# Designing a minibinder against a bacterial HEPN domain-containing protein

The target is a HEPN domain-containing protein from bacteria.

Target sequence: MNEVVREWIEKAEGDYLTAGREIEITDRPNYDAVCFHAQQCVEKLMKAVLISHGVTPPRTHGLIRLNELVQSARPAWSWPLIDFRVLDRAAVGFRYPGEAADVGEARESLDVATRLREKLLELLSDQQ

Starting binder sequence: HHHLSKEEALEEFRERLAVIEEQLEALQAQKAAGEPIDQAEKKRLLDALDEASQDAYDAGLDPRDVMPAIIELQNRLLQ

The predicted pose of the binder on its target:
Amino acid sequence: MNEVVREWIEKAEGDYLTAGREIEITDRPNYDAVCFHAQQCVEKLMKAVLISHGVTPPRTHGLIRLNELVQSARPAWSWPLIDFRVLDRAAVGFRYPGEAADVGEARESLDVATRLREKLLELLSDQQ
Amino acid sequence: HHHLSKEEALEEFRERLAVIEEQLEALQAQKAAGEPIDQAEKKRLLDALDEASQDAYDAGLDPRDVMPAIIELQNRLLQ
């Protein structure tokens, strides 16, 4: 495995673990941080997939753009676009003072990230 | 040397995206008319958005100020 790809995976795993710990906090969990780290996990894994195929990932946080690039590199890859919208909206959307993600949004983001993480790690292990 | 303030850099970024959005609307008009989408132009616009993201990072702009607009236009192009 390429050393740069391994570093991206390690950073993505760090984001996943951070989101998982934060959502389980019983005293004032930061649900915005759960959503942020869930999106960051998927973003970094998709960038790792691109690098593993010799594609330099753009410096974008947009998951639908990254998904288009992954699908171009791996034509059999397919994922419902709504899941990327969930992650991107929850992590990079504007929040006015007094607005914060609730537990439902945080759980949805983490659940989506969990499924994508599993499949993206499989893709990186198989290197098809 | 050109030393742009963050306010000036953000304004130039918004102007750049307004041009891209106008060109995206021309592509959407092609689709609405039942014409084949110009795939080369679609790719050019996606690349232009990637470049705008890179330039925003290089100028030190806060991603929260710039990425919502980038993501919206990317999503419209990829729908």
């Amino acid at each position: 495995m390429n050393e740069v790809v391994r570093e991206w995976i390690e950073k993505a795993e760090g984001d996943y673990l951070t989101a998982g710990r934060e959502i389980e906090i019983t005293d004032r969990p930061n649900y915005d941080a759960v959503c942020f780290h869930a999106q960051q996990c998927v973003e970094k894994l998709m960038k790792a997939v691109l690098i593993s195929h010799g594609v330099t990932p753009p410096r974008t946080h947009g998951l639908i753009r990254l998904n288009e690039l992954v699908q171009s590199a791996r034509p059999a890859w397919s994922w419902p676009l709504i899941d990327f919208r969930v992650l991107d909206r929850a992590a990079v959307g504007f929040r006015y003072p007094g607005e914060a993600a609730d537990v439902g949004e945080a759980r949805e983001s983490l659940d989506v990230a969990t499924r994508l993480r599993e499949k993206l790690l499989e893709l990186l292990s198989d290197q098809q | 040397h050109h030393h742009l303030s963050k306010e000036e850099a953000l304004e130039e970024f918004r102007e750049r995206l307004a041009v891209i959005e106008e060109q995206l609307e021309a592509l959407q008009a092609q689709k609405a008319a039942g014409e084949p989408i110009d795939q080369a132009e679609k790719k050019r616009l996606l690349d232009a958005l990637d470049e705008a993201s890179q330039d925003a990072y290089d100028a030190g702009l806060d991603p929260r100020d710039v990425m919502p607009a980038i993501i919206e236009l990317q999503n419209r192009l990829l729908q």

All structures and effects on binding described here are computed predictions that have not been checked by experiment.

## The binder's third helix

Q: Binder I71 rests against target G62. What does I71V do?

A: The candidate underperforms the starting design in silico by a wide margin, and no reliable bound arrangement emerges. Valine is only one carbon smaller, so this binding mode may depend on isoleucine's full reach.

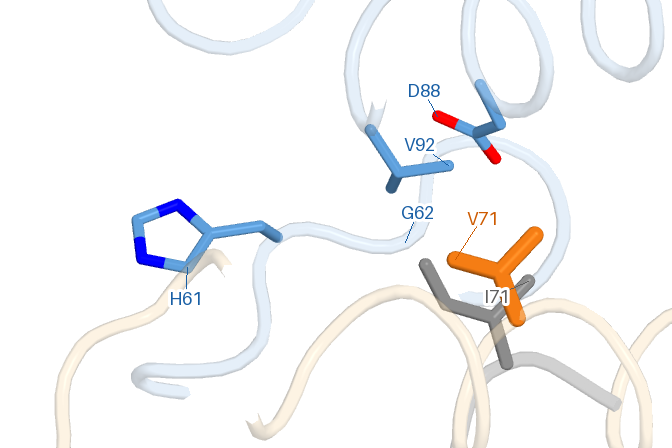
I71V near target H61, G62, D88 and V92, with the old side chain gray, the new one orange and target residues blue. In every panel, a dashed line is a polar contact in that particular model; some don't hold up in repeat predictions, and the text doesn't count them.

Q: Binder M67 lies against target loop residues T60 and H61. How does M67R fare?

A: It underperforms the starting design in silico and cannot be placed on the target with confidence. A charged tip probably fits poorly where the nonpolar methionine sits.

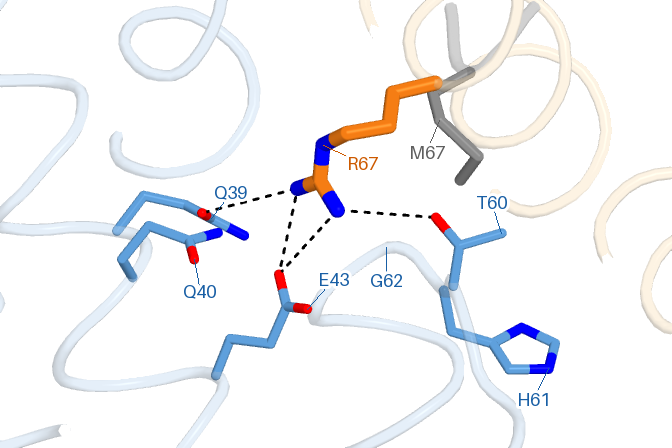
M67R with target Q39, Q40, E43, T60, H61 and G62.

Q: Binder N75 touches target I64. What happens with N75D?

A: This candidate outperforms the starting design in silico and becomes the running best. The aspartate keeps the I64 contact and forms salt bridges with target R85 and R89, which likely explains the gain. Elsewhere, binder I71 picks up target D88, while binder L78 loses target R65.

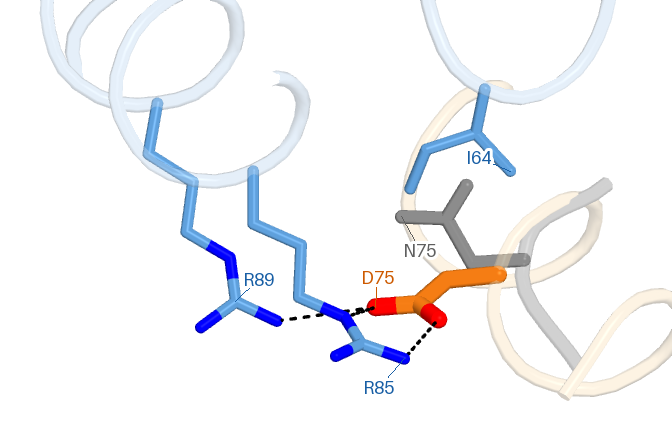
N75D beside target I64, R85 and R89.

Q: With N75D in place, binder I71 touches target G62 and D88. What does I71V do in this setting?

A: In silico, it greatly underperforms the running best, again with no dependable placement. The new salt bridges apparently cannot compensate for the shorter side chain.

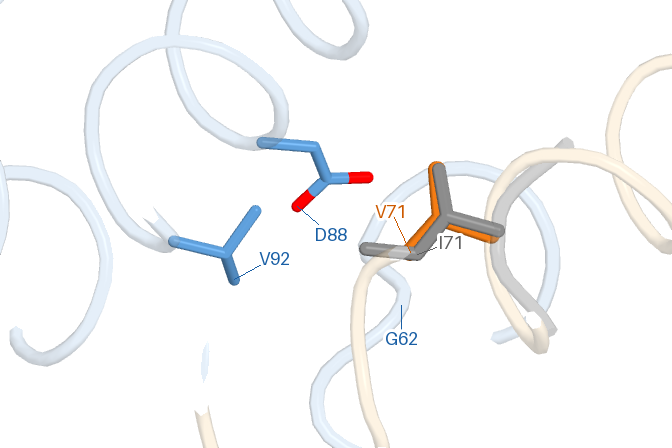
I71V with target G62, D88 and V92.

## Around the target's P58–G62 loop

Q: Binder Q54, on helix 2, leans on target R59. What follows from Q54K?

A: The substitution underperforms in silico. The lysine finds no lasting partner, and the binder sits differently. Repulsion from the positively charged target R59 is a plausible cause.

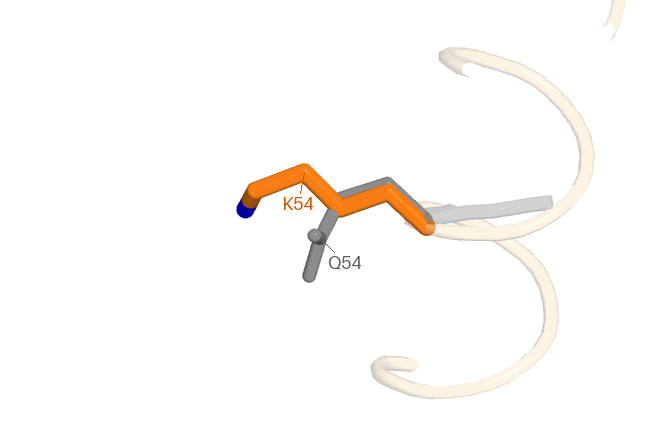
Q54K, with the old binder superimposed on the new pose.

Q: In the running best, binder M67 contacts target H61. How does M67L compare?

A: Leucine underperforms methionine in silico. It touches target H61 and V92, but binder Y57 loses its hydrogen bond and packing with H61, and binder D58 loses its salt bridge to target R59. A branched side chain may disturb the fit along the loop.

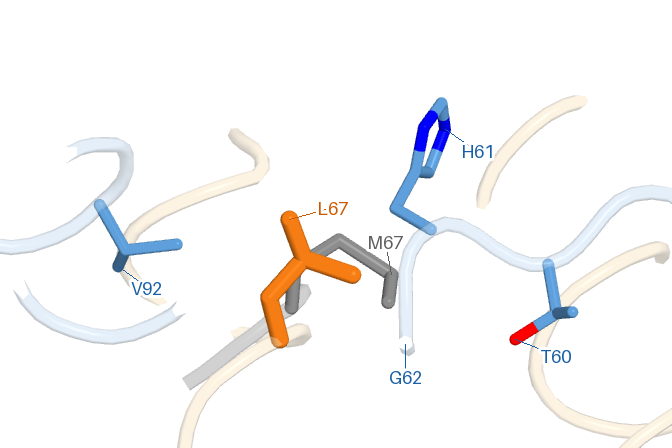
M67L among target T60, H61, G62 and V92.

Q: Binder I71 sits against target G62 and D88. What is the effect of I71A?

A: The candidate roughly matches the running best in silico and is not carried forward. The binder shifts, bringing the alanine against target F36. Since valine fares so poorly, this probably reflects an alternative way of docking more than tolerance of small residues in the original one.

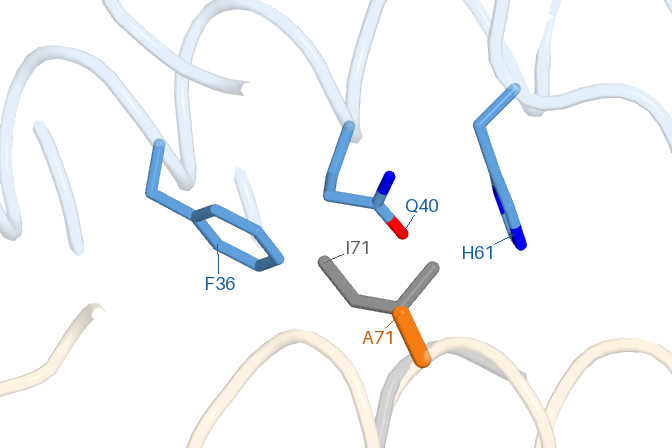
I71A with target F36, Q40 and H61, the old binder superimposed on the new pose.

Q: Binder Q74 touches target R65. What comes of Q74W?

A: It underperforms the running best in silico. Tryptophan spreads over target T60, G62 and R65, but binder D50 loses target P58, and binder Y57 loses its hydrogen bond to target H61. The bulky ring seems to cost more along the loop than it adds.

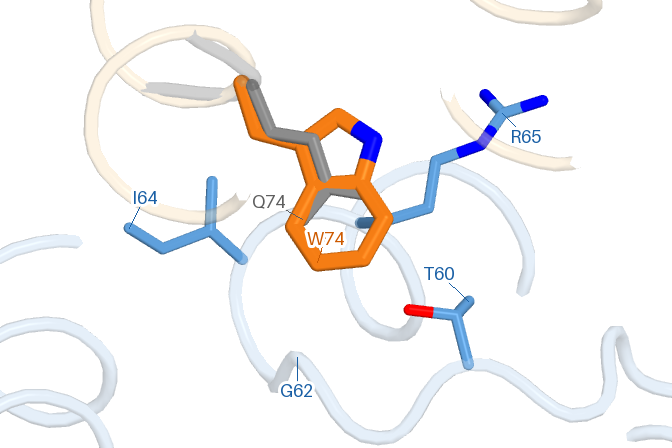
Q74W beside target T60, G62, I64 and R65.

## The target helices bearing I64 and R85

Q: Binder D75 touches target I64 and forms salt bridges with target R85 and R89. How does D75F fare?

A: Phenylalanine outperforms aspartate in silico, and this candidate becomes the running best. The ring nestles against target I64, L81, I82 and R85, while binder E72 takes over a salt bridge to R85. Binder D50, Q54 and Y57 each lose a loop contact, so covering this largely nonpolar patch appears to outweigh several losses.

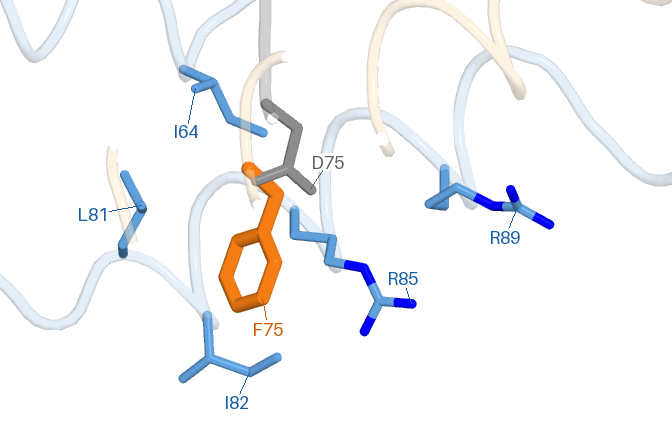
D75F with target I64, L81, I82, R85 and R89.

Q: Binder L78 rests on target I64 and E68. What does L78R do?

A: The candidate underperforms in silico. Arginine forms a salt bridge with target E68, but neither it nor binder F75 touches I64 any longer, and binder D47 loses its bridge to target R65. The new ion pair probably cannot repay the lost nonpolar packing.

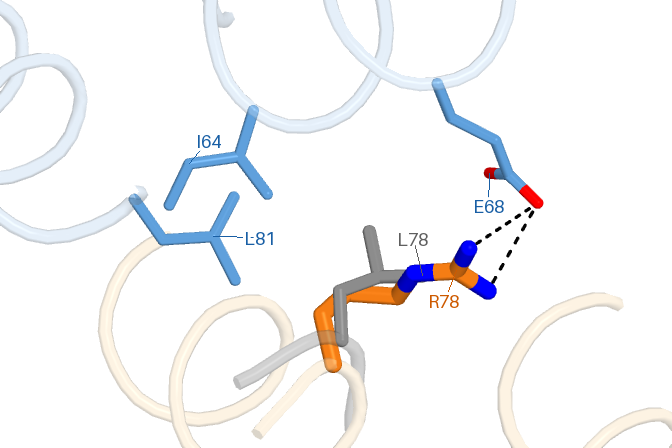
L78R near target I64, E68 and L81.

Q: Binder I71 now lies against target D88 and R89. What happens with I71K?

A: It underperforms the running best heavily in silico, and the complex has no trustworthy arrangement. Although target D88 offers an opposite charge, this spot likely suits a nonpolar shape better than a lysine that must shed water to fit.

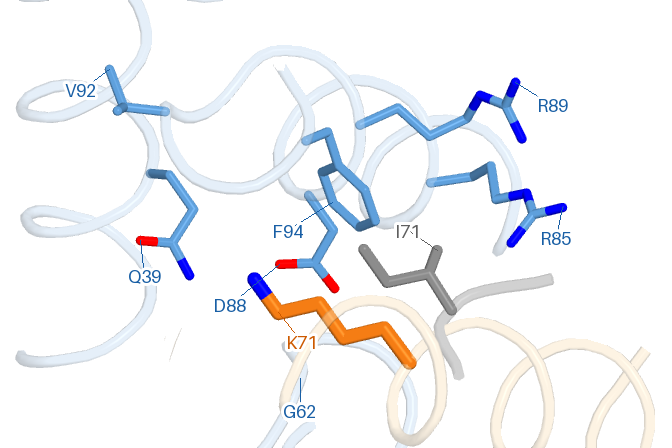
I71K among target Q39, G62, R85, D88, R89, V92 and F94.

Q: Binder R14, on helix 1, lies near the like-charged target R95, and binder L78 touches target I64 and E68. How does R14W/L78M compare?

A: The pair underperforms in silico. Tryptophan makes no persistent contact, methionine keeps leucine's partners and adds target L81, and binder D50 gains target T60. These contacts do not explain the decline, and neither substitution can be blamed alone.

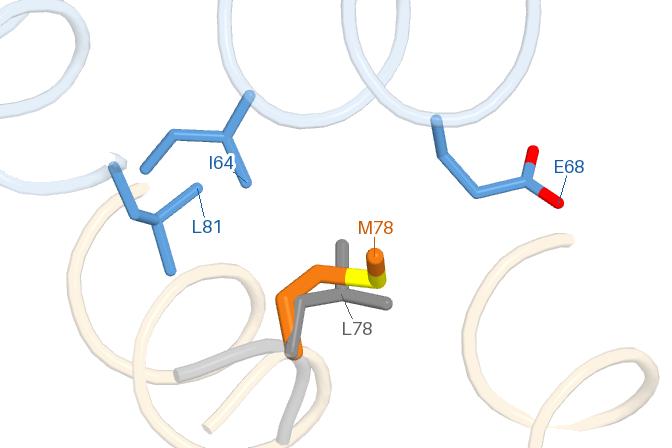
L78M with target I64, E68 and L81.

## Both sides of the target's central loop

Q: Binder R64 lies against target V92. What follows from R64K?

A: The candidate is about level with the running best in silico, so arginine stays. Lysine only grazes V92, suggesting that this contact contributes little.

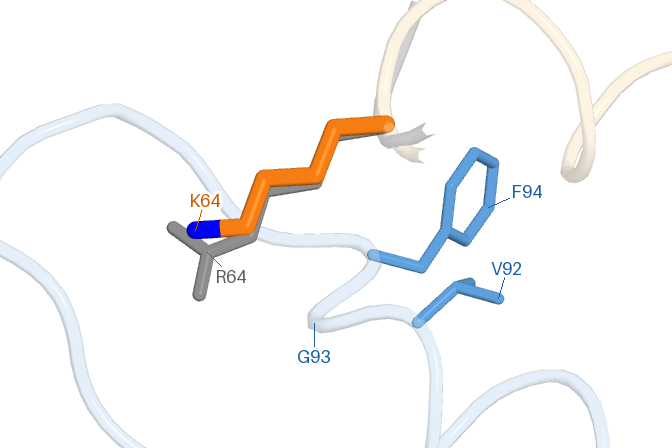
R64K near target V92, G93 and F94.

Q: Binder D47 forms a salt bridge with target R65, and binder Y57 just brushes target H61. What does D47R/Y57R do?

A: In silico, it underperforms by a large margin, leaving the binder's position uncertain. Added positive charge facing target R59 and R65 is a likely cause, though the two substitutions cannot be separated.

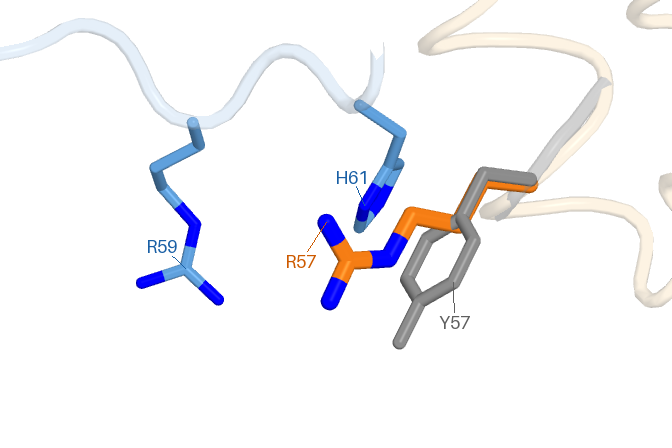
Y57R with target R59 and H61, the variant superimposed on the earlier pose.

Q: Binder S53 has no consistent target partner, and binder P63 only skims target V92. How does S53E/P63R fare?

A: The candidate far outperforms the running best in silico and replaces it. Binder E53 hydrogen-bonds to target T60 and the backbone of H61, while binder R63 lies against target F36 and H61 and hydrogen-bonds to target Q39. Binder D50, Q54 and M67 regain loop contacts, although M67 loses target V92 and binder F75 loses target I82. The longer side chains plausibly secure the loop together, but their individual shares are unknown.

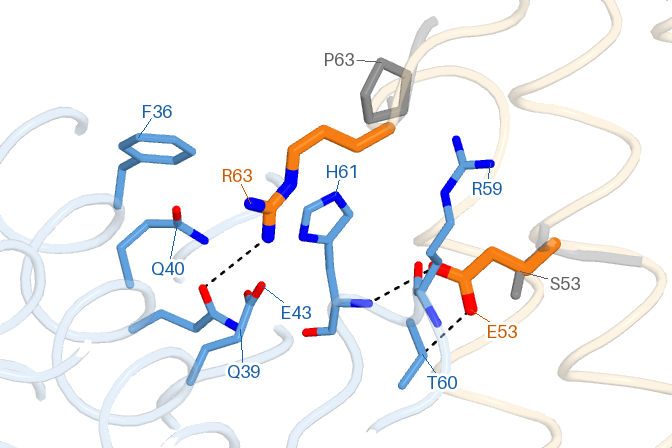
S53E/P63R with target F36, Q39, R59, T60 and H61, the old binder superimposed on the new pose.

Q: Binder F75 contacts target I64 and R85. What is the effect of F75Y?

A: Tyrosine performs about as well in silico, and phenylalanine is retained. The ring touches the same two residues, so the hydroxyl seems to add little.

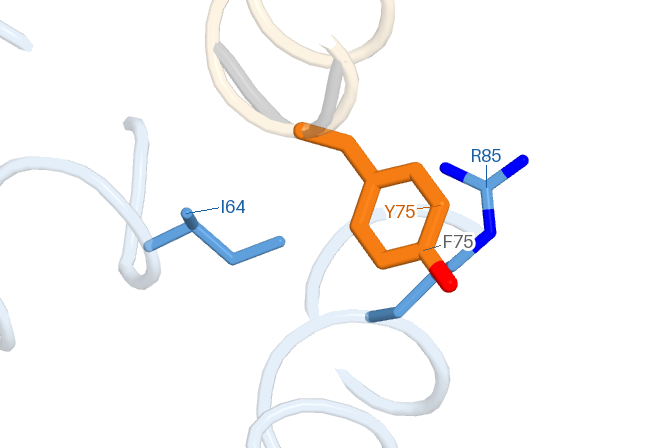
F75Y beside target I64 and R85.

## The whole interface

The best design overall carries S53E/P63R/N75F and far outperforms the starting design in silico, with a confidently predicted interface.

Final binder sequence: HHHLSKEEALEEFRERLAVIEEQLEALQAQKAAGEPIDQAEKKRLLDALDEAEQDAYDAGLDRRDVMPAIIELQFRLLQ

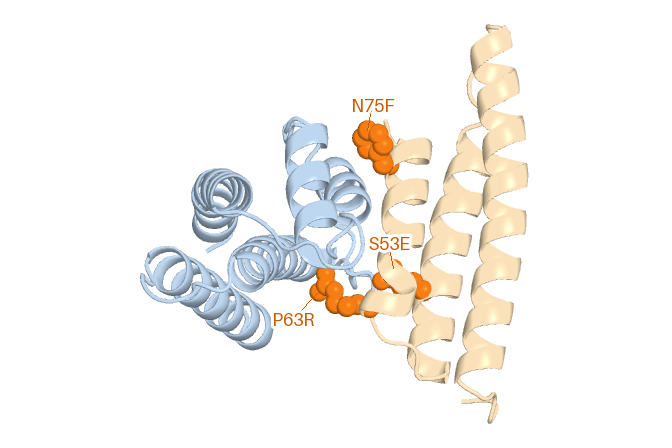
The final complex, with the target pale blue, the binder pale orange and side chains that differ from the start shown as orange spheres.

On binder helix 2, the predictions favor an acidic and polar face. Binder D47 and D50 pair with target R65, binder D58 pairs with target R59, and binder Q54 lies beside that same arginine. They also favor binder E53 and R63, tested only together, whose long side chains hydrogen-bond to the target's T60–H61 stretch and Q39.

On binder helix 3, they favor well-fitted nonpolar side chains: methionine at 67 against target H61, isoleucine at 71 against target D88, R89 and F94, an aromatic ring at 75 against target I64 and R85, and leucine at 78 against target I64 and E68. Binder E72 supplies the negative charge for target R85 and R89.

Predicted binding suffers with positive charge at binder positions 54, 67, 71 or 78, or at 47 and 57 together. Valine at 71, leucine at 67 and tryptophan at 74 are also disfavored. The predictions tend to favor new contacts that preserve both the fit along the target loop and the nonpolar cover over target I64.